Target, competence protein ComFB from Bacillaceae: MIVNAMERIMKDLLDEYQNRLQLTCTCNECLDDILALTLNKTEPRYVTKEEKIMFIKAEFVDKQEMTSLLVKLAECAKIVSDRPLCQKQQKRNDSNHLSYL

Starting binder, a nanobody of 125 residues: QVQLQESGGGLVQAGGSLRLSCAASGHTSLIQMVGWFRQAPGKEREFVGAIVIILDVASYADSVKDRFTISRDNAKNTVYLEMNNLKPEDTAVYYCAATGELNAEIGNRRVYDYWGQGTQVTVSS

The predicted pose of the binder on its target:
């Protein structure tokens, strides 16, 4: 079984820093959008065993590299927060615009 | 739009401590990252550390890790560099820098749009 270690690492970072990111929507769709955008900006780190994720995590012990991951996460969180695409937010936005014509 | 002014530099003996301040004025709500850089005579300006404001997370160059700490006082629009266990090789002009854009290359001086005038730190033997 092949696993991208960055999926687990980035999910853990999003969970840890969620309250600092000032998200406008915390539904699963928005969180998944943030995670997907961030992973697409991050080089994948494939491993063949889940226990090896810890070794990949250790490579980010350098605070500068870990902070760089967090900055990417914050950039993507802002993109989603500025224009959420979840069904809940899309319905609300459309209703508000239509009510004024 | 943003002006930065460093202060707190001076002469200190090896093993001593010093705290630098970076006071920001102007459109300070735009600042997303604040970095500290230093330049010794005849050398290029090098990264010391930075803080990402929204995350309240700081990162440091390996040479100063565990000796230097970045903190901030939001009410005063001021970022501090606390330097402990100073060594003669820490002698340099220290600059604070800021940018209004998040960028993952936090140690790259080209990312920073605003710069202070610098403050001299001299560490004697």
């Amino acid at each position: 079984m092949i696993v991208n270690a960055m999926e687990r690492i980035m999910k853990d970072l999003l969970d840890e820093y969620q309250n600092r990111l000032q998200l406008t929507c915390t539904c699963n769709e928005c969180l998944d959008d943030i995670l997907a955008l961030t992973l697409n900006k991050t080089e994948p780190r494939y491993v063949t065993k889940e226990e090896k994720i810890m070794f990949i995590k250790a490579e980010f012990v350098d605070k500068q590299e870990m902070t760089s991951l967090l900055v990417k996460l914050a950039e993507c969180a802002k993109i989603v927060s500025d224009r959420p695409l979840c069904q809940k937010q899309q319905k609300r936005n459309d209703s508000n615009h239509l009510s004024y014509l | 739009q943003v002006q930065l002014q460093e202060s707190g530099g001076g002469l200190v003996q090896a093993g001593g401590s010093l705290r630098l301040s970076c006071a920001a004025s102007g459109h300070t709500s735009l600042i997303q990252m604040v970095g500290w850089f230093r330049q010794a005579p005849g050398k290029e300006r090098e990264f010391v550390g930075a803080i990402v404001i929204i995350l309240d997370v700081a990162s440091y160059a390996d040479s100063v890790k565990d000796r230097f700490t970045i903190s901030r006082d939001n009410a005063k629009n001021t970022v501090y560099l606390e330097m402990n266990n100073l060594k003669p090789e820490d002698t340099a002009v220290y600059y604070c820098a800021a940018t209004g854009e998040l960028n993952a290359e936090i140690g790259n001086r080209r990312v920073y749009d605003y710069w202070g005038q610098g403050t001299q730190v001299t560490v004697s033997s």

The site is mostly helical, taking in the target's Tyr17 and Arg20 and the stretch from Thr67 to Ala74, with loop residues Gln22 and Gln64 alongside. The nanobody's CDR2 meets Tyr17, Arg20, Gln22, Thr67, Leu70 and Val71, while its CDR3 covers Gln64, Thr67, Ser68, Val71, Lys72 and Ala74. Numbering runs sequentially along each chain rather than by an antibody scheme.

All structures and outcomes here are computed, and none rests on a binding measurement. Each variant mutates the best nanobody so far, the parent, and is compared with it.

## Variant 1: L102T+G107N

Both mutations fall in CDR3, where Leu102 rests against the target's Ala74 and Gly107 only grazes its Gln64. The variant is predicted to bind much worse, and the model cannot place it reliably. Threonine offers less nonpolar surface than leucine, and asparagine restricts a backbone that glycine leaves flexible, so either could be responsible.

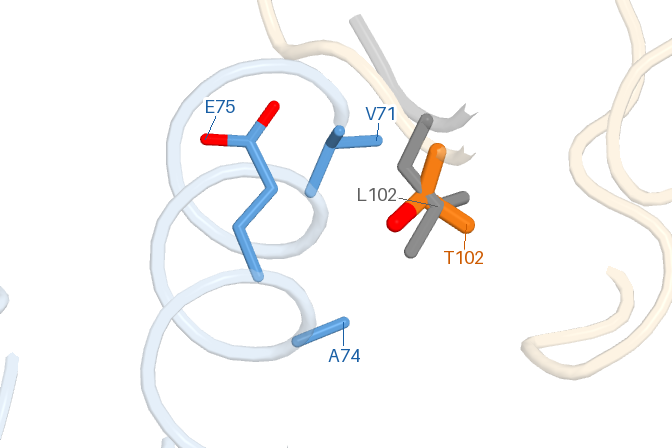
L102T near the target's Val71, Ala74 and Glu75, with the old side chain gray, the new one orange and target residues blue. Each close-up shows one of several predicted models, with close polar atoms joined by dashes; the description keeps to bonds found in a majority of the models.

## Variant 2: I54Y+L55Y

In CDR2, Ile54 touches the target's Gln22, while Leu55 lies against its Leu70 and makes a backbone hydrogen bond to its Arg20. The double tyrosine scores below the parent, with no dependable binding geometry. Adjacent aromatic rings may be too bulky here, though their effects cannot be separated.

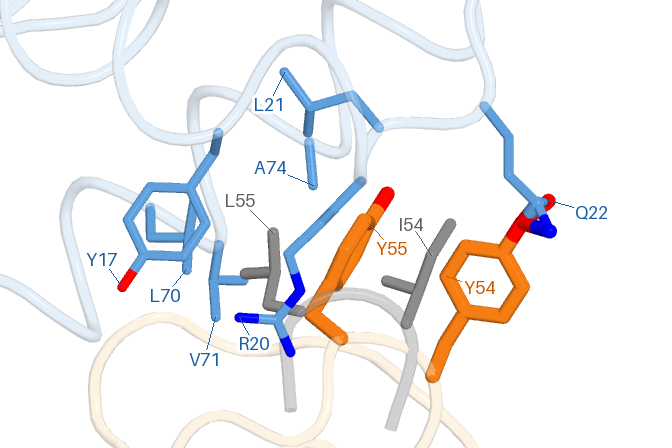
I54Y+L55Y with the target's Tyr17, Arg20, Leu21, Gln22 and Leu70.

## Variant 3: L102R+A104G

Leu102 contacts the target's Ala74. Further along CDR3, Ala104 nestles among the target's Ser68, Val71 and Lys72, with a backbone hydrogen bond to Ser68. The modelled interaction gets much weaker, and its geometry becomes uncertain. A charge arriving on a nonpolar patch and the loss of a snug methyl group are both plausible causes.

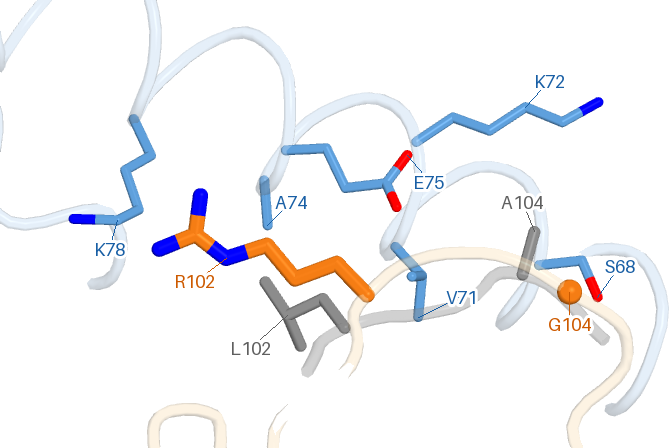
L102R+A104G laid onto the parent's pose, beside the target's Ser68, Val71, Lys72, Ala74 and Glu75.

## Variant 4: A104Q

Here Ala104 alone changes, trading the methyl that faces the target's Ser68, Val71 and Lys72 for a long polar side chain. This is predicted to diminish binding, and no trustworthy complex emerges. With the loop's backbone close enough to hydrogen-bond to the helix, there is probably little room for glutamine.

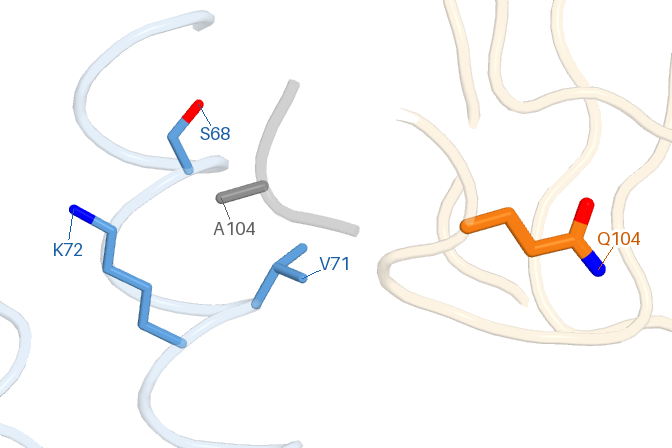
A104Q laid onto the parent's pose, with the target's Ser68, Val71 and Lys72.

## Variant 5: V52N

Val52 of CDR2 makes a hydrophobic contact with the target's Val71. With asparagine in its place, the nanobody is predicted to bind far more weakly and has no well-defined position on the target. An amide is a poor partner for a valine side chain, and it may also disturb the shape of CDR2.

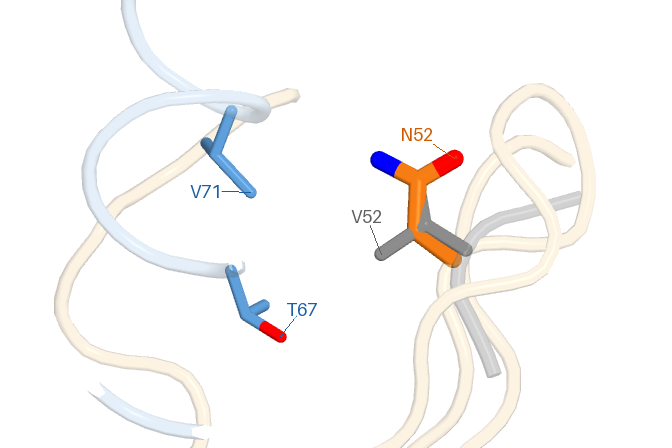
V52N beside the target's Thr67 and Val71.

## Variant 6: D56G+A104G

Asp56 in CDR2 just brushes the target's Arg20, and Ala104 sits against its Ser68, Val71 and Lys72. The pair of glycines scores far below the parent, leaving the docking unresolved. Both loops may become floppier while losing a possible charge attraction and a methyl contact. A104G again comes with a second mutation, so its own cost is unknown.

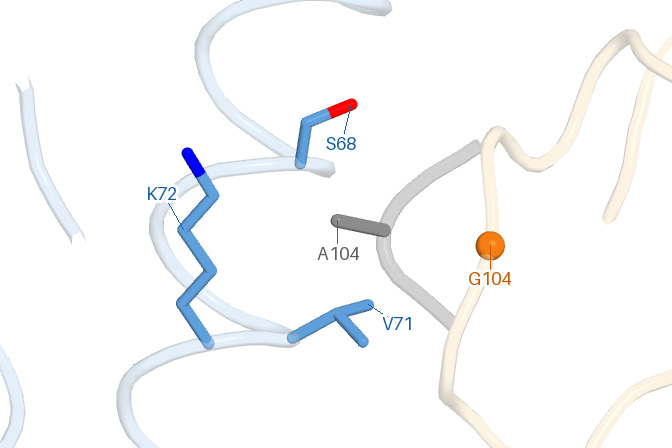
A104G laid onto the parent's pose, among the target's Ser68, Val71 and Lys72.

## Variant 7: L55G

This mutation removes the Leu55 side chain, which leans on the target's Leu70, from the residue whose backbone bonds to the target's Arg20. The variant is predicted to bind worse, and its placement is unreliable. Glycine could in principle keep that hydrogen bond, so the likelier losses are hydrophobic contact and loop rigidity.

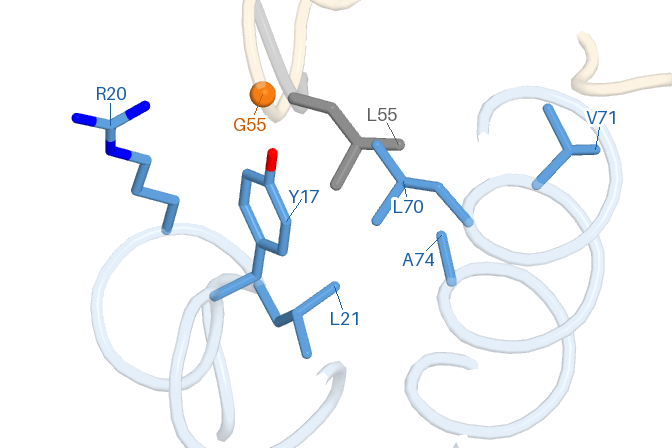
L55G with the target's Tyr17, Arg20, Leu21 and Leu70.

## Variant 8: L102Y

Leu102, whose contact is with the target's Ala74, becomes tyrosine. The variant is predicted to bind more tightly and becomes the parent. Tyr102 spreads over the target's Val71, Ala74 and Glu75, probably because a flat ring covers more of the helix face while its hydroxyl tolerates a polar edge.

The rest of the interface adjusts too. The nanobody's Met33 picks up contact with the target's Val71 as its Val52 loses it, and its Leu55 now presses against the target's Arg20 and Leu21.

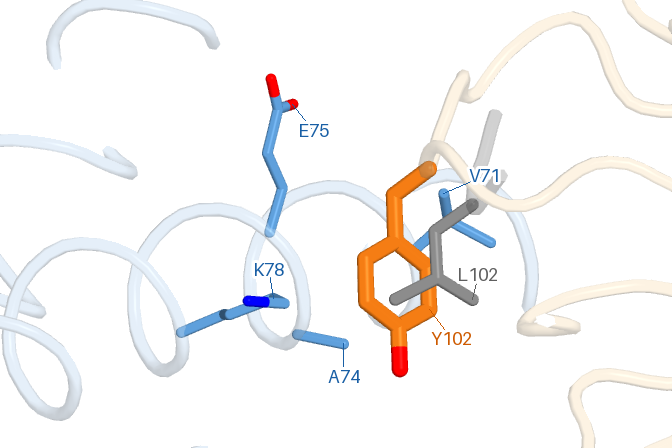
L102Y with the target's Val71, Ala74, Glu75 and Lys78.

## Variant 9: A104S

In the new parent, Ala104 touches the target's Ser68 and Lys72. Adding a hydroxyl is predicted to diminish binding. Ser104 keeps those contacts and shows a backbone hydrogen bond to Ser68, so the contacts do not explain the loss. Stripping water from the hydroxyl may cost more than it returns, which would fit the earlier result with glutamine.

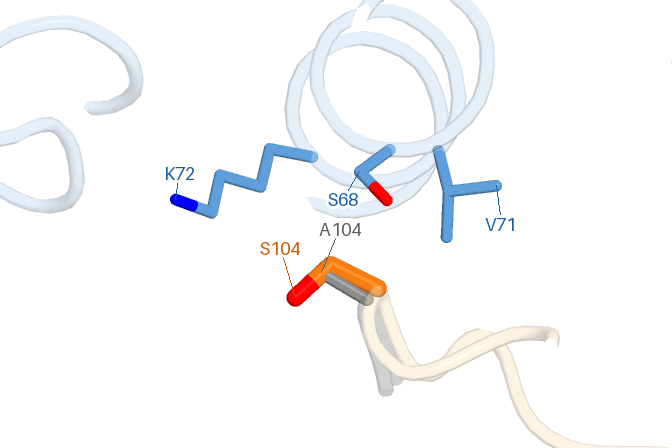
A104S beside the target's Ser68, Val71 and Lys72.

## Variant 10: Q32K+N103D

Both residues are peripheral: Gln32 in CDR1 scarcely reaches the target's Lys78, and Asn103 in CDR3 skims its Val71. The modelled interaction gets stronger, and both mutations are carried forward. Lys32 now lies against Lys78, while Asp103 stays as marginal as the asparagine was.

A lysine pair is not an obvious gain, although their aliphatic stems can touch with the charges held apart. Asp103 might instead help through longer-range electrostatics, and neither mutation can be credited alone.

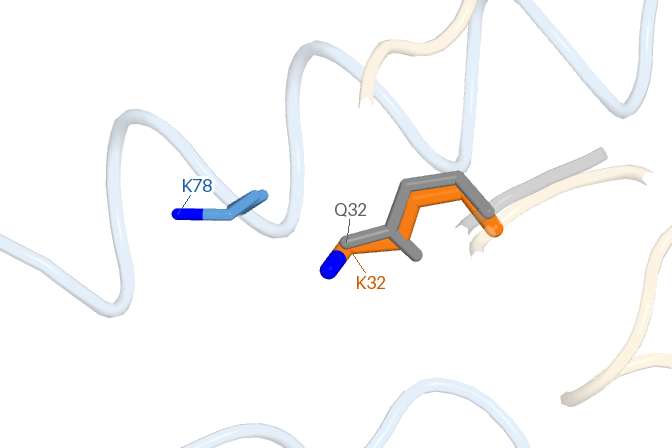
Q32K next to the target's Lys78.

## Variant 11: A58T

Ala58 in CDR2 makes only glancing contact with the target's Lys63 and Thr67. The threonine variant scores above the parent and replaces it. Thr58 forms a backbone hydrogen bond to Thr67. Nearby, the framework engages the target's Gln64, through a backbone hydrogen bond from Tyr60 and a contact from Lys65, and the nanobody's Ile54 regains contact with the target's Gln22.

Threonine favors extended backbone, so it may steady this strand and seat the whole edge more closely.

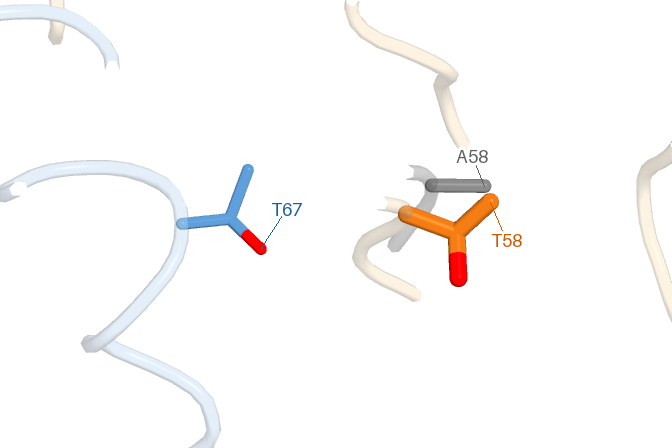
A58T beside the target's Thr67.

## Variant 12: L55N

Leu55 is now surrounded by the target's Tyr17, Arg20, Leu21 and Leu70, and keeps its backbone hydrogen bond to Arg20. Asparagine here is predicted to bind much worse, and the model settles on no clear arrangement. It is roughly leucine's size and shape, which suggests that this pocket needs nonpolar character as well as volume.

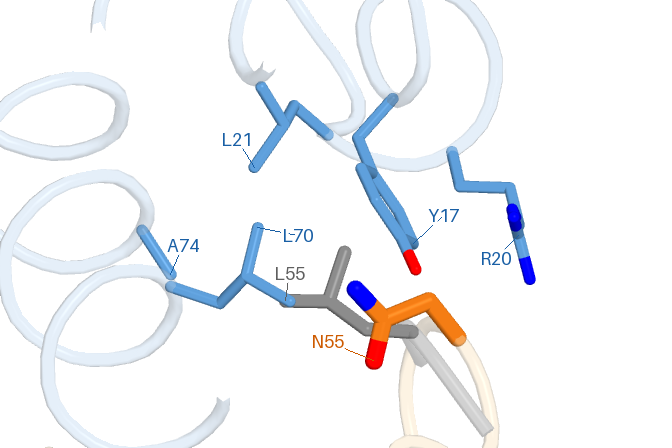
L55N laid onto the parent's pose, with the target's Tyr17, Arg20, Leu21 and Leu70.

## Variant 13: L55A

Alanine cuts Leu55 back to a methyl in the same pocket of target residues, Tyr17, Arg20, Leu21 and Leu70. Predicted binding is far weaker, with no credible docking. Being nonpolar is apparently not enough: as with glycine, the side chain probably fails to fill the space.

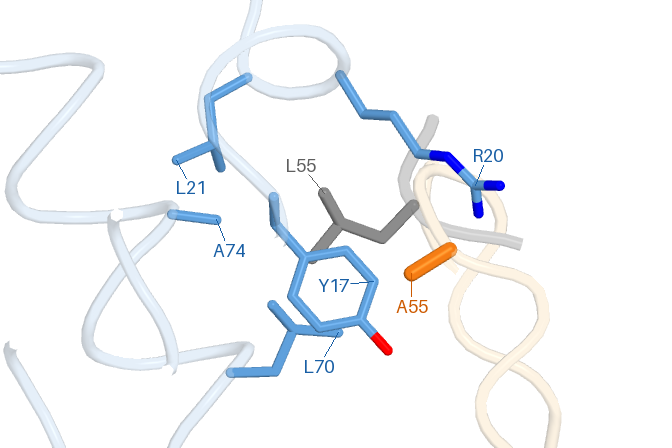
L55A among the target's Tyr17, Arg20, Leu21 and Leu70.

## Variant 14: V52S+L55Y

By now Val52 is only loosely in touch with the target's Thr67 and Val71, whereas Leu55 fills the pocket between its Tyr17, Arg20, Leu21 and Leu70. This combination scores far below the parent and cannot be positioned with confidence. Tyrosine may overfill the pocket, but it has again been tried in company, and a polar residue at 52 was already costly by itself.

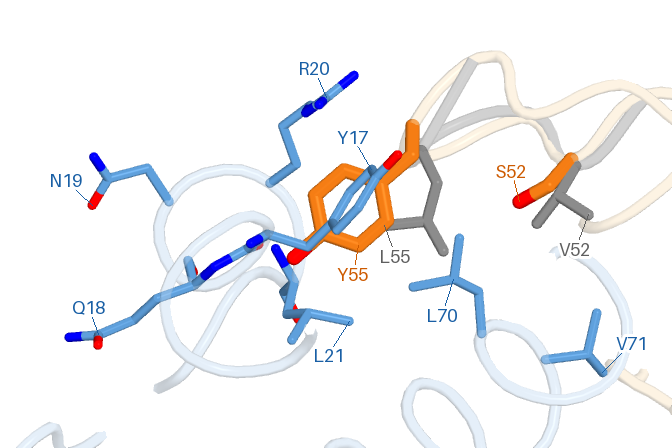
V52S+L55Y laid onto the parent's pose, with the target's Tyr17, Arg20, Leu21, Leu70 and Val71.

## Variant 15: S59L

Ser59 of CDR2 sits against the target's Thr67. With leucine there, the modelled interaction gets much weaker. Leu59 contacts the target's Gln64 instead, and the nanobody's Ile106 loses its contact with the target's Ser68. The larger side chain probably cannot fit where serine does and pries at a closely seated, polar part of the interface.

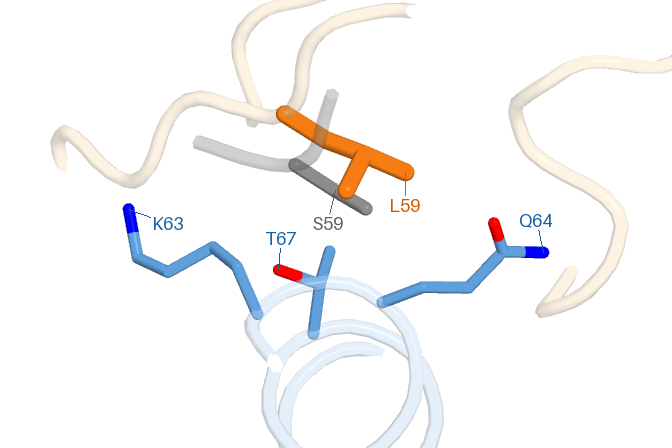
S59L with the target's Lys63, Gln64 and Thr67.

## Variant 16: I54L+Y102R

Ile54 touches the target's Leu21 and Gln22, and Tyr102 covers its Val71, Ala74 and Glu75. The variant is predicted to bind far more weakly, and its orientation is left in doubt. Arginine might pair with Glu75, but it gives up the ring and brings positive charge near the target's Lys78. That makes it the likelier cause, though even the conservative I54L cannot be cleared.

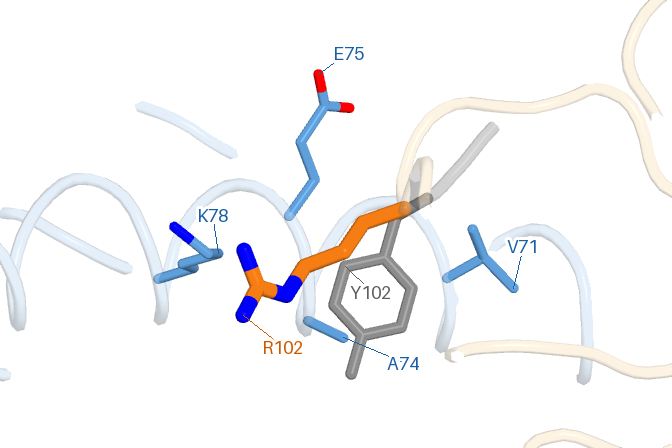
Y102R laid onto the parent's pose, beside the target's Val71, Ala74, Glu75 and Lys78.

## Variant 17: Y102N

This time Tyr102 changes alone, swapping its ring over the target's Val71, Ala74 and Glu75 for a short amide. The mutation is predicted to diminish binding sharply, and no convincing complex forms in the model. Together with the leucine and tyrosine results, this suggests that broad hydrophobic coverage matters here, and the threonine and arginine variants are consistent with that.

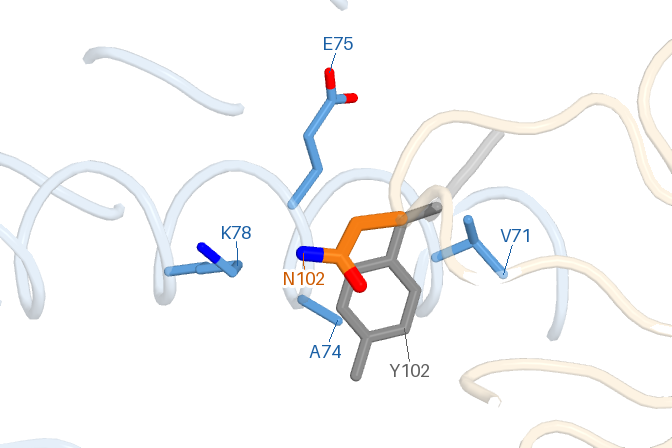
Y102N laid onto the parent's pose, with the target's Val71, Ala74, Glu75 and Lys78.

## Variant 18: D103Y

Asp103 makes only slight contact with the target's Val71. Tyrosine at this position scores far below the parent, without a dependable binding mode. So light a contact does not explain so large a loss. The aspartate may help shape CDR3 or supply useful charge, or the ring may crowd its neighbors.

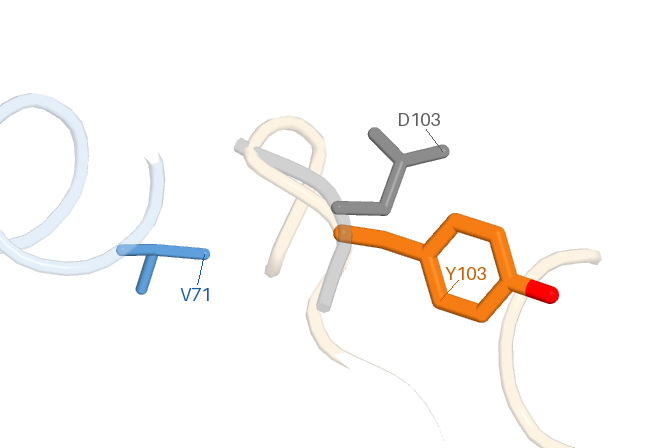
D103Y near the target's Val71.

## The resulting design

The best design overall is variant 11, carrying Q32K+A58T+L102Y+N103D: QVQLQESGGGLVQAGGSLRLSCAASGHTSLIKMVGWFRQAPGKEREFVGAIVIILDVTSYADSVKDRFTISRDNAKNTVYLEMNNLKPEDTAVYYCAATGEYDAEIGNRRVYDYWGQGTQVTVSS

It is predicted to bind much better than the starting nanobody, with moderate confidence in the modelled interface.

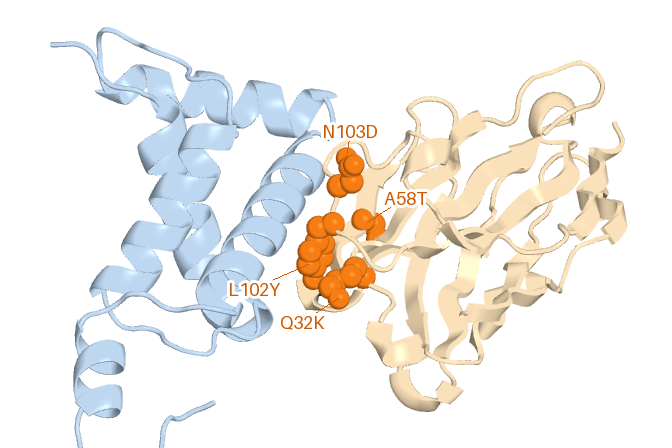
The whole final complex, with the target pale blue, the binder pale orange and side chains that differ from the start as orange spheres.

## What this target wants

The predictions favor a binder anchored by hydrophobic side chains in both CDR2 and CDR3. Position 55 is best served by leucine, filling the pocket formed by the target's Tyr17, Arg20, Leu21 and Leu70, with the binder's Ile54 and Val57 flanking it. Position 102 favors a broad aromatic side chain, tyrosine among those tried, over the target's Val71, Ala74 and Glu75. The binder's Met33 and Ile106 add further cover for the target's Val71.

Where the chains come closest, the predictions favor small residues: alanine at 104 against the target's Ser68 and Lys72, and serine at 59 against its Thr67. Threonine at 58 supports backbone hydrogen bonding to the target's Thr67 and Gln64. Valine is worth keeping at 52, and Lys32 and Asp103 are favored as a pair.

The changes to avoid, on these predictions, are shrinking either anchor or replacing it with a short polar residue, putting polar side chains at 52 or 104, and adding bulk at 59 or 103. Tyrosine at 55, arginine at 102 and glycine at 104 also look unpromising, although each was tried only alongside another mutation.